# Editing an antibody Fv against an IraD/Gp25-like protein

The target is an IraD/Gp25-like domain-containing protein from the Terrabacteria group.

Target sequence: MLQVFLSINNNEEIIQLPVPPEEYEVPSPWKNEQIDGLTQTLNLIGTRGLQSIEITSFFPAEGHDYPFLQSREMWGMEYVDAIERWRERRYPIRVVIVDESNKRKNVNLAVTIDNFVHGIKKDGDIHYTLQMSEFPFVSTKKRS

Starting heavy chain (HC) and light chain (LC), each numbered sequentially: VH: QVQLQESGPGLVKPSQTLSLTCSFSGFSLDKPAMGVGWIRQPSGKGLEWLAYIGYKDFKSYNPSLKSRLTISKDTSKNQVSLKITSVTAADTAVYFCARLYQLKFDYWGQGTLVTVSS VL: DIQMTQSTSSLSASVGDRVTITCRASQRGSPLFAWYQQKPGKAVKLLIYYISRLKSGVPSRFSGSGSGTDYTLTISSLQQEDFATYFCQQHRNDIATFGQGTKLEIK

Structure prediction before any mutation:
């Protein structure tokens, strides 16, 4: 069973997603370059690219208290409003994914929300896709 | 100013139902992420969570005690009640109510002692 | 259900000491983790929530940390008013679970 937590400002606020995705992938590209050498193609090791995470799930409407819900702190559009309020801060958030089965290492990444698509289904539940990219914090300590 | 105060019977006989009331002020249960929980502490022992009632009347109970517990609220009186059926000497404890806000117990009452004795 | 273990039931320390209290979860926990302080005759107080956030009004000598299954509460320079019992607590799957408590006593 997966658990997904979104947070801002060093855990000043935390949202647990009420319905976790059934699965997730963390693409981890590496920016290598292939060039032709004298006797064979060479693969130049470049820098690590940005990881990304896409979550597709739903926020249950009020009154839809499904037995599998992992959070009942908010309902329906209240989740959307909270996430959009966080995006208005123009600052990265943190995503934590915990795998209760211990088959995978926990995800703990600072991310930007690149896209947040949401819509209401006929039953009132809010279906959404949350697209996130890693936000690496860069140390700029002065060296003289 | 957030305040919570417990009231209860003080003494209850075995097999009876223990009824507790939490009266609170400075907040409303009608807001997202807002709730009230009950925690007890037997003499010289640790804290044991019993139940909470949250936003939109969501209720959660300690699984080991669930069959004996009933939590309810009266938002017009700013009160939350807990009932524990079929009490035994093991239910003797100080009973606390606390505000559960965003899944943390941020304000607690002073507690009320309930003794279960023949 | 998740179990929270504070393996040390009592600690002795002097004013000015740096004190660390530990708490272990039986499973990978969530960031919904808190520390509470209880003094005789006083209401229980929330000290730290979400692993490391200080509750408003809590002195900065208190700090919290942790990840995975292991959590710590640190008091950087113990004061007279800090002698109390400290409880950890985890919230997971609508269930709140407290540790057994660690009593901090004057040496």
């Amino acid at each position: 069973m997966l658990q997904v937590f979104l947070s801002i400002n060093n855990n000043e606020e935390i949202i647990q997603l009420p319905v976790p995705p059934e699965e997730y992938e963390v693409p981890s590209p590496w920016k290598n370059e292939q060039i032709d050498g004298l006797t064979q193609t060479l693969n130049l090791i470049g820098t690590r690219g940005l990881q990304s995470i896409e979550i597709t799930s739903f926020f249950p409407a009020e009154g839809h208290d499904y037995p599998f819900l992992q959070s009942r702190e908010m309902w329906g559009m209240e989740y959307v409003d909270a996430i959009e309020r966080w995006r208005e801060r123009r600052y990265p958030i943190r995503v934590v994914i915990v795998d209760e089965s211990n088959k995978r290492k926990n995800v703990n990444l600072a991310v930007t929300i690149d896209n947040f698509v949401h819509g209401i289904k006929k039953d009132g539940d809010i279906h959404y896709t949350l697209q996130m990219s890693e936000f690496p914090f860069v140390s700029t300590k002065k060296r003289s | 100013q957030v305040q919570l105060q417990e009231s209860g019977p003080g003494l209850v006989k075995p097999s009876q139902t223990l009824s507790l009331t939490c009266s609170f002020s400075g907040f409303s249960l009608d807001k997202p992420a807002m709730g009230v929980g009950w925690i007890r502490q037997p003499s010289g022992k640790g804290l044991e969570w019993l139940a909470y009632i949250g936003y939109k009347d969501f209720k959660s109970y300690n699984p080991s005690l669930k069959s004996r517990l009933t939590i309810s609220k009266d938002t017009s009186k700013n009160q939350v009640s807990l009932k524990i059926t079929s009490v035994t000497a093991a239910d003797t404890a100080v009973y606390f109510c606390a505000r559960l806000y965003q899944l943390k117990f941020d304000y607690w009452g002073q507690g009320t002692l309930v003794t279960v004795s023949s | 259900d998740i179990q929270m273990t504070q393996s040390t039931s009592s600690l002795s320390a002097s004013v000015g000491d740096r004190v660390t209290i530990t708490c272990r979860a039986s499973q990978r926990g969530s960031p919904l983790f808190a520390w509470y302080q209880q003094k005789p005759g006083k209401a229980v107080k929330l000290l730290i929530y979400y692993i490391s956030r200080l509750k408003s009004g809590v002195p900065s000598r208190f700090s919290g940390s942790g990840s995975g299954t292991d959590y710590t509460l640190t008091i950087s320079s113990l004061q007279q008013e800090d002698f109390a019992t400290y409880f950890c607590q985890q919230h997971r799957n609508d269930i709140a679970t407290f540790g057994q408590g660690t009593k901090l006593e004057i040496k």

Every structure and every effect on binding here is a computed prediction, not a measurement.

## Candidate 1

Assume we change LC Leu32 to Phe and LC Tyr50 to Arg. Is binding predicted to drop?

Prediction: Yes, sharply, so the starting design remains the incumbent.

LC Leu32 rests against target Phe5 and Ile14, while LC Tyr50 lies along target Asn11 through Ile14. The variant has no reliable pose. Extra bulk and a charge may suit this partly hydrophobic patch poorly, but their effects cannot be separated.

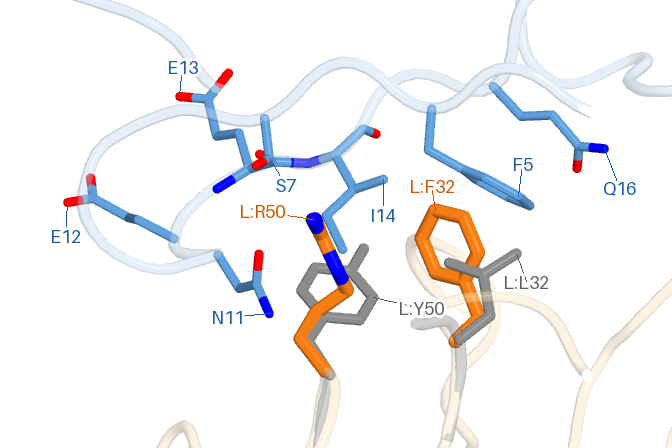
LC Leu32 to Phe and Tyr50 to Arg, overlaid on the incumbent's pose near target Phe5, Asn11 and Ile14, with old side chains gray, new ones orange and target residues blue. Throughout, dashed lines are the polar contacts of just the one model drawn; the text follows the consensus of the predictions, so the two can differ.

## Candidate 2

How does the LC Arg53 to Thr variant bind compared with the incumbent?

Prediction: It is expected to bind more tightly, and becomes the incumbent.

Arginine reaches the backbone of target Asn9 and lies against Asn11 and Glu12. Threonine concentrates on target Asn11, touching it and hydrogen-bonding to it. Nearby, LC Tyr49 gains contacts with target Asn11 and Ile14, although LC Pro31 and Leu32 lose theirs with Ile14. A compact polar residue may let this region settle better.

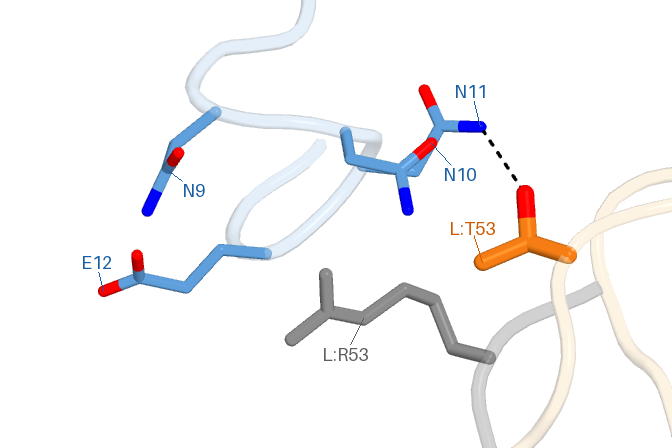
LC Arg53 to Thr beside target Asn9 through Glu12.

## Candidate 3

Suppose we change HC Leu103 to Phe and LC Gly29 to Ile. What happens to binding?

Prediction: It likely improves, and both edits carry forward.

HC Phe103 keeps leucine's contact with target Glu73 and extends to Gln16. LC Gly29 only grazes target Gln3, and isoleucine finds no lasting partner. The ring's broader surface is a plausible explanation, though neither edit is tested alone.

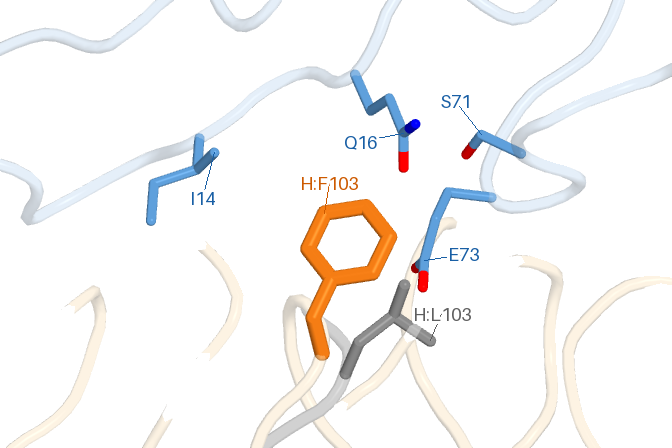
HC Leu103 to Phe among target Ile14, Gln16, Ser71 and Glu73.

## Candidate 4

Were the binder to carry HC Ala33 to Leu and LC Tyr50 to Phe, how would it fare?

Prediction: Likely on par with the incumbent, which stays.

HC Leu33 retains the backbone-to-backbone hydrogen bond with target Glu73 and adds contact with Met74. LC Phe50 still meets target Asn11 and Ile14, adding Phe5 and Val96. Other contacts come and go, and the extra hydrophobic packing brings no net predicted gain.

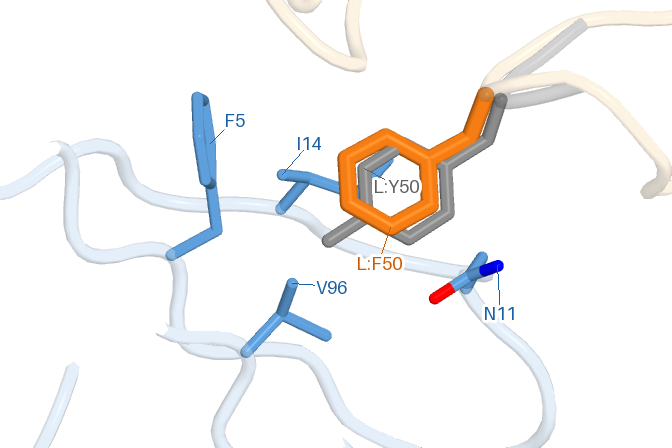
LC Tyr50 to Phe near target Phe5, Asn11, Ile14 and Val96.

## Candidate 5

Assume we change HC Phe58 to Asp. Is binding predicted to fall?

Prediction: Yes, by a wide margin, and the edit is dropped.

The phenylalanine lies against target Arg72. Aspartate might seem a natural partner for arginine, yet no dependable complex emerges. This position probably needs a ring's broad face more than a complementary charge.

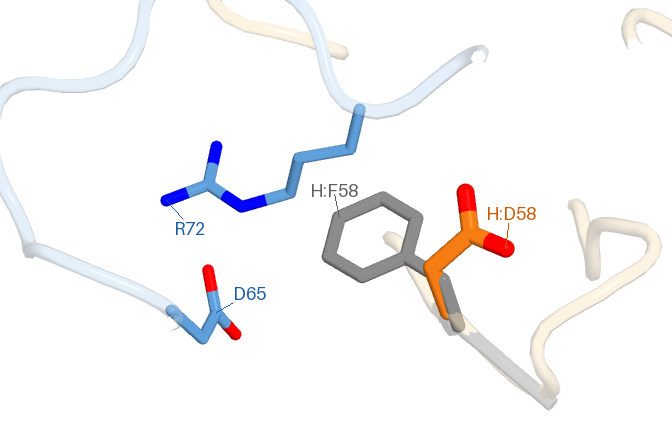
HC Phe58 to Asp, overlaid on the incumbent's pose near target Asp65 and Arg72.

## Candidate 6

How does a variant with LC Thr53 to Asn and LC Asp94 to Gly compare with the incumbent?

Prediction: Its computed binding is far weaker, and neither edit is kept.

In the incumbent, LC Thr53 hydrogen-bonds to target Asn11, and LC Asp94 forms a salt bridge with target Arg72. The variant's placement is uncertain. Glycine cannot make that bridge and may loosen the loop, but asparagine could share the blame.

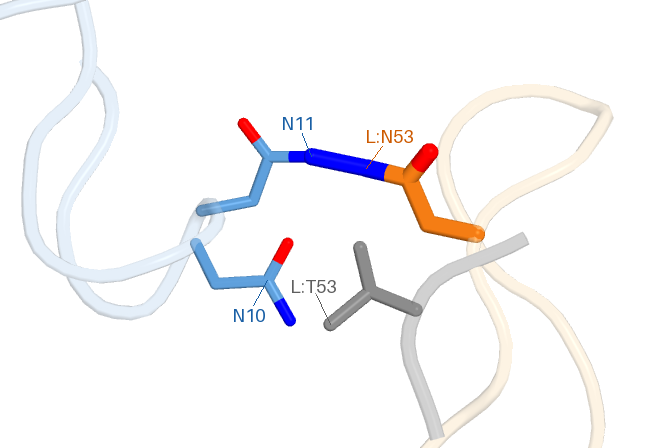
LC Thr53 to Asn beside target Asn10 and Asn11.

## Candidate 7

Suppose we change LC Leu32 to Met. What becomes of binding?

Prediction: It probably weakens greatly, so leucine stays.

Leucine sits against target Phe5, whereas the methionine variant cannot be placed with confidence. Both residues are hydrophobic, which suggests that shape matters: compact, branched leucine may fit where a longer, more flexible chain does not.

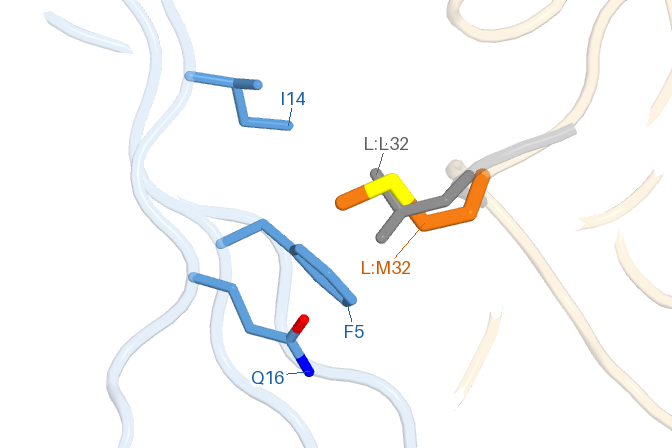
LC Leu32 to Met near target Phe5, Ile14 and Gln16.

## Candidate 8

Were the binder to carry LC Tyr49 to Pro, how would it fare against the target?

Prediction: Likely far worse than the incumbent, which is retained.

This framework tyrosine hydrogen-bonds to the backbone of target Asn11 and leans on Ile14. Proline makes no persistent contact, and LC Thr53 also loses its packing against target Asn11. Proline lacks tyrosine's reach and hydroxyl, and may also distort the backbone leading into CDR-L2.

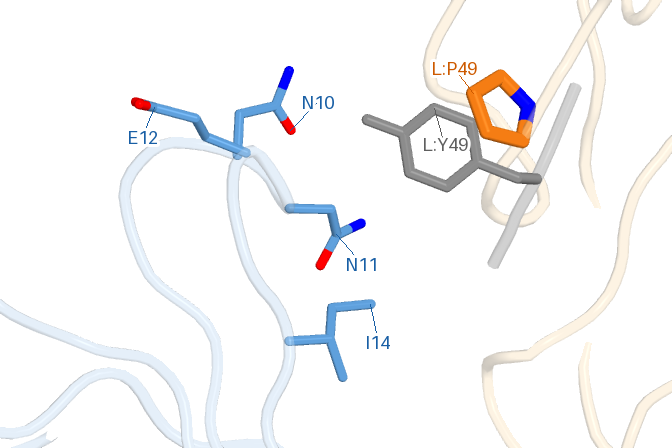
LC Tyr49 to Pro near target Asn10, Asn11, Glu12 and Ile14.

## Candidate 9

Assume we change LC Ser30 to Gly and LC Pro31 to Thr. Is binding predicted to drop?

Prediction: Yes, steeply, and the incumbent stands.

Both original residues touch target Phe5, and the proline also reaches target Val98. The variant yields no trustworthy pose. Adding glycine and removing proline could each make CDR-L1 more mobile, perhaps costing it the shape that fits this patch.

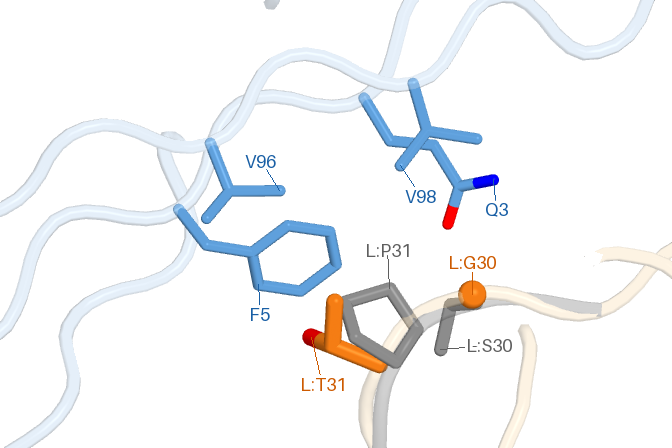
LC Ser30 to Gly and Pro31 to Thr, overlaid on the incumbent's pose near target Gln3, Phe5, Val96 and Val98.

## Candidate 10

How does a variant with HC Gly54 to Asn and HC Gln102 to Asn bind relative to the incumbent?

Prediction: Its modelled binding is tighter, and it takes over as the incumbent.

Where glycine has no regular partner, HC Asn54 hydrogen-bonds to the backbone of target Arg72. HC Asn102 keeps glutamine's bond to the backbone of target Ile14, shifts its packing from target Glu13 to Ile14, and adds hydrogen bonding with target Glu73. It thus links separate stretches of the target. Either edit, or both, could supply the gain.

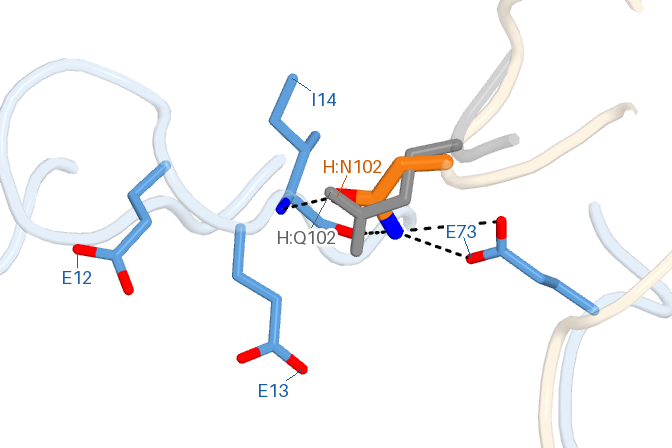
HC Gln102 to Asn among target Glu12, Glu13, Ile14 and Glu73.

## Candidate 11

Suppose we change HC Phe58 to Tyr and LC Asn93 to Leu. What happens to binding?

Prediction: Probably little change, and neither edit is adopted.

Tyrosine rests on target Arg72 as phenylalanine does, consistent with a preference for a ring there. LC Asn93 only brushes target Leu69 and Gln70. Leucine meets Gln70 more fully, without evident benefit to the pair.

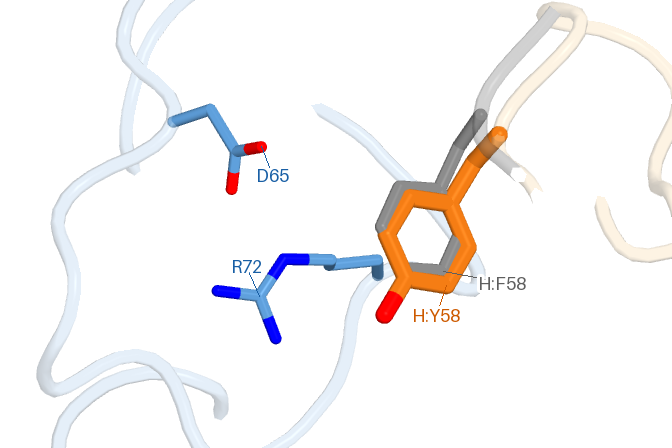
HC Phe58 to Tyr near target Asp65 and Arg72.

## Candidate 12

Were the binder to carry HC Phe58 to Gln and LC Thr53 to Asn, how would it fare?

Prediction: Likely worse than the incumbent, so both edits are set aside.

HC Gln58 leaves target Arg72 for Trp75. LC Asn53 keeps hold of target Asn11 and adds hydrogen bonds to Asn10, but LC Tyr49 loses its bond to target Asn11 and its packing on Ile14. The new contacts apparently fail to repay the losses, though neither edit can be singled out.

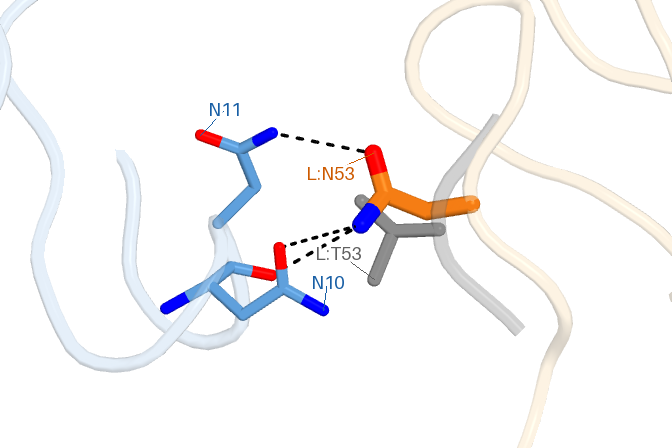
LC Thr53 to Asn with target Asn10 and Asn11.

## Candidate 13

Assume we change LC Asp94 to Glu. Is binding predicted to fall?

Prediction: No, it is predicted to stay about level, and aspartate remains.

Glutamate preserves the salt bridge with target Arg72, also lying against that residue and bonding to its backbone. Elsewhere, LC Pro31 slips off target Val98 and LC Tyr50 off target Phe5. The longer acid seems to be accommodated without advantage.

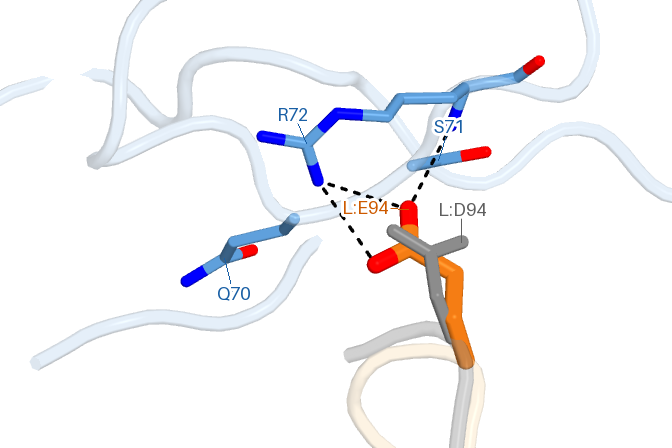
LC Asp94 to Glu beside target Gln70, Ser71 and Arg72.

## Candidate 14

How does a variant with HC Tyr101 to His and LC Asp94 to Gln compare with the incumbent?

Prediction: It is expected to bind about equally well, and the incumbent is unchanged.

HC Tyr101 only skims target Glu73, and histidine has no stable contact. LC Gln94 replaces the salt bridge with hydrogen bonds to target Arg72 and the backbone of Gln70. This suggests that a polar side chain can serve here without a charge.

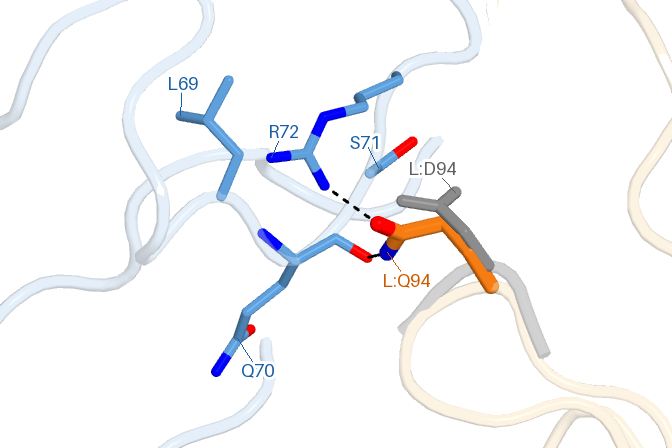
LC Asp94 to Gln beside target Leu69 through Arg72.

## Candidate 15

Suppose we change HC Tyr55 to Glu and LC Asn93 to Phe. What becomes of binding?

Prediction: It probably weakens severely, and both edits are discarded.

HC Tyr55 lies against target Glu78 and hydrogen-bonds to it, while LC Asn93 sits at the fringe of target Leu69 and Gln70. No convincing pose emerges for the variant. Glutamate may be repelled by target Glu78, phenylalanine may crowd the fringe, or both.

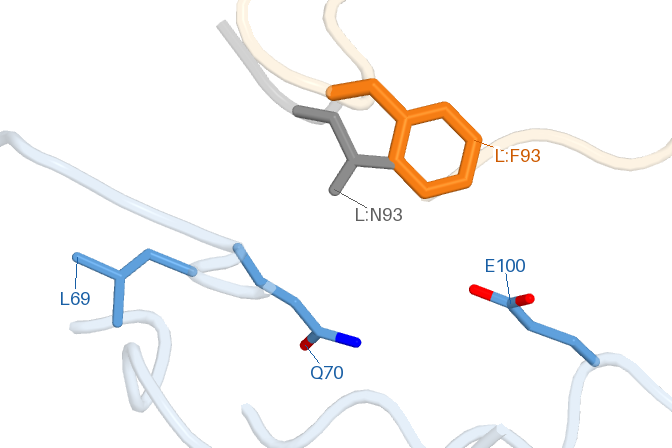
LC Asn93 to Phe, overlaid on the incumbent's pose near target Leu69, Gln70 and Glu100.

## What does this target want from a binder?

Candidate 10 is the best design overall, with a confidently modelled interface and far better predicted binding than the start. It carries HC Gly54 to Asn, Gln102 to Asn and Leu103 to Phe, plus LC Gly29 to Ile and Arg53 to Thr.

Final sequence: VH: QVQLQESGPGLVKPSQTLSLTCSFSGFSLDKPAMGVGWIRQPSGKGLEWLAYINYKDFKSYNPSLKSRLTISKDTSKNQVSLKITSVTAADTAVYFCARLYNFKFDYWGQGTLVTVSS VL: DIQMTQSTSSLSASVGDRVTITCRASQRISPLFAWYQQKPGKAVKLLIYYISTLKSGVPSRFSGSGSGTDYTLTISSLQQEDFATYFCQQHRNDIATFGQGTKLEIK

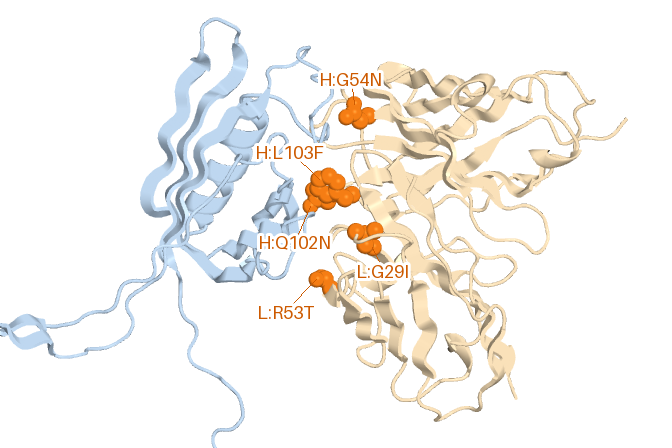
The final complex, with the target pale blue, the binder pale orange and side chains that differ from the start as orange spheres.

Around target Phe5, the predictions favor a closely shaped surface made of LC Ser30, Pro31 and branched Leu32. Along target Asn11 to Ile14, they favor LC Tyr49, an aromatic ring at LC 50 and a small, polar threonine at LC 53.

At target Arg72, they favor a ring at HC 58 and an acid or amide at LC 94. The best design also holds the backbone of target Arg72 with HC Asn54 and that of Glu73 with HC Ala33, while HC Asn102 and Phe103 span target Ile14 and Glu73. HC Tyr55 meets target Glu78. Salt bridges from HC Lys56 to target Glu62 and from LC Arg92 to target Glu100 are modelled but not probed by any edit.

The predictions argue most directly against Asp at HC 58, Met at LC 32 and Pro at LC 49. On the less certain evidence of paired edits, they also disfavor a looser CDR-L1, Arg at LC 50, Asn at LC 53, Gly at LC 94 and an acid facing target Glu78. Added contacts alone do not ensure better predicted binding.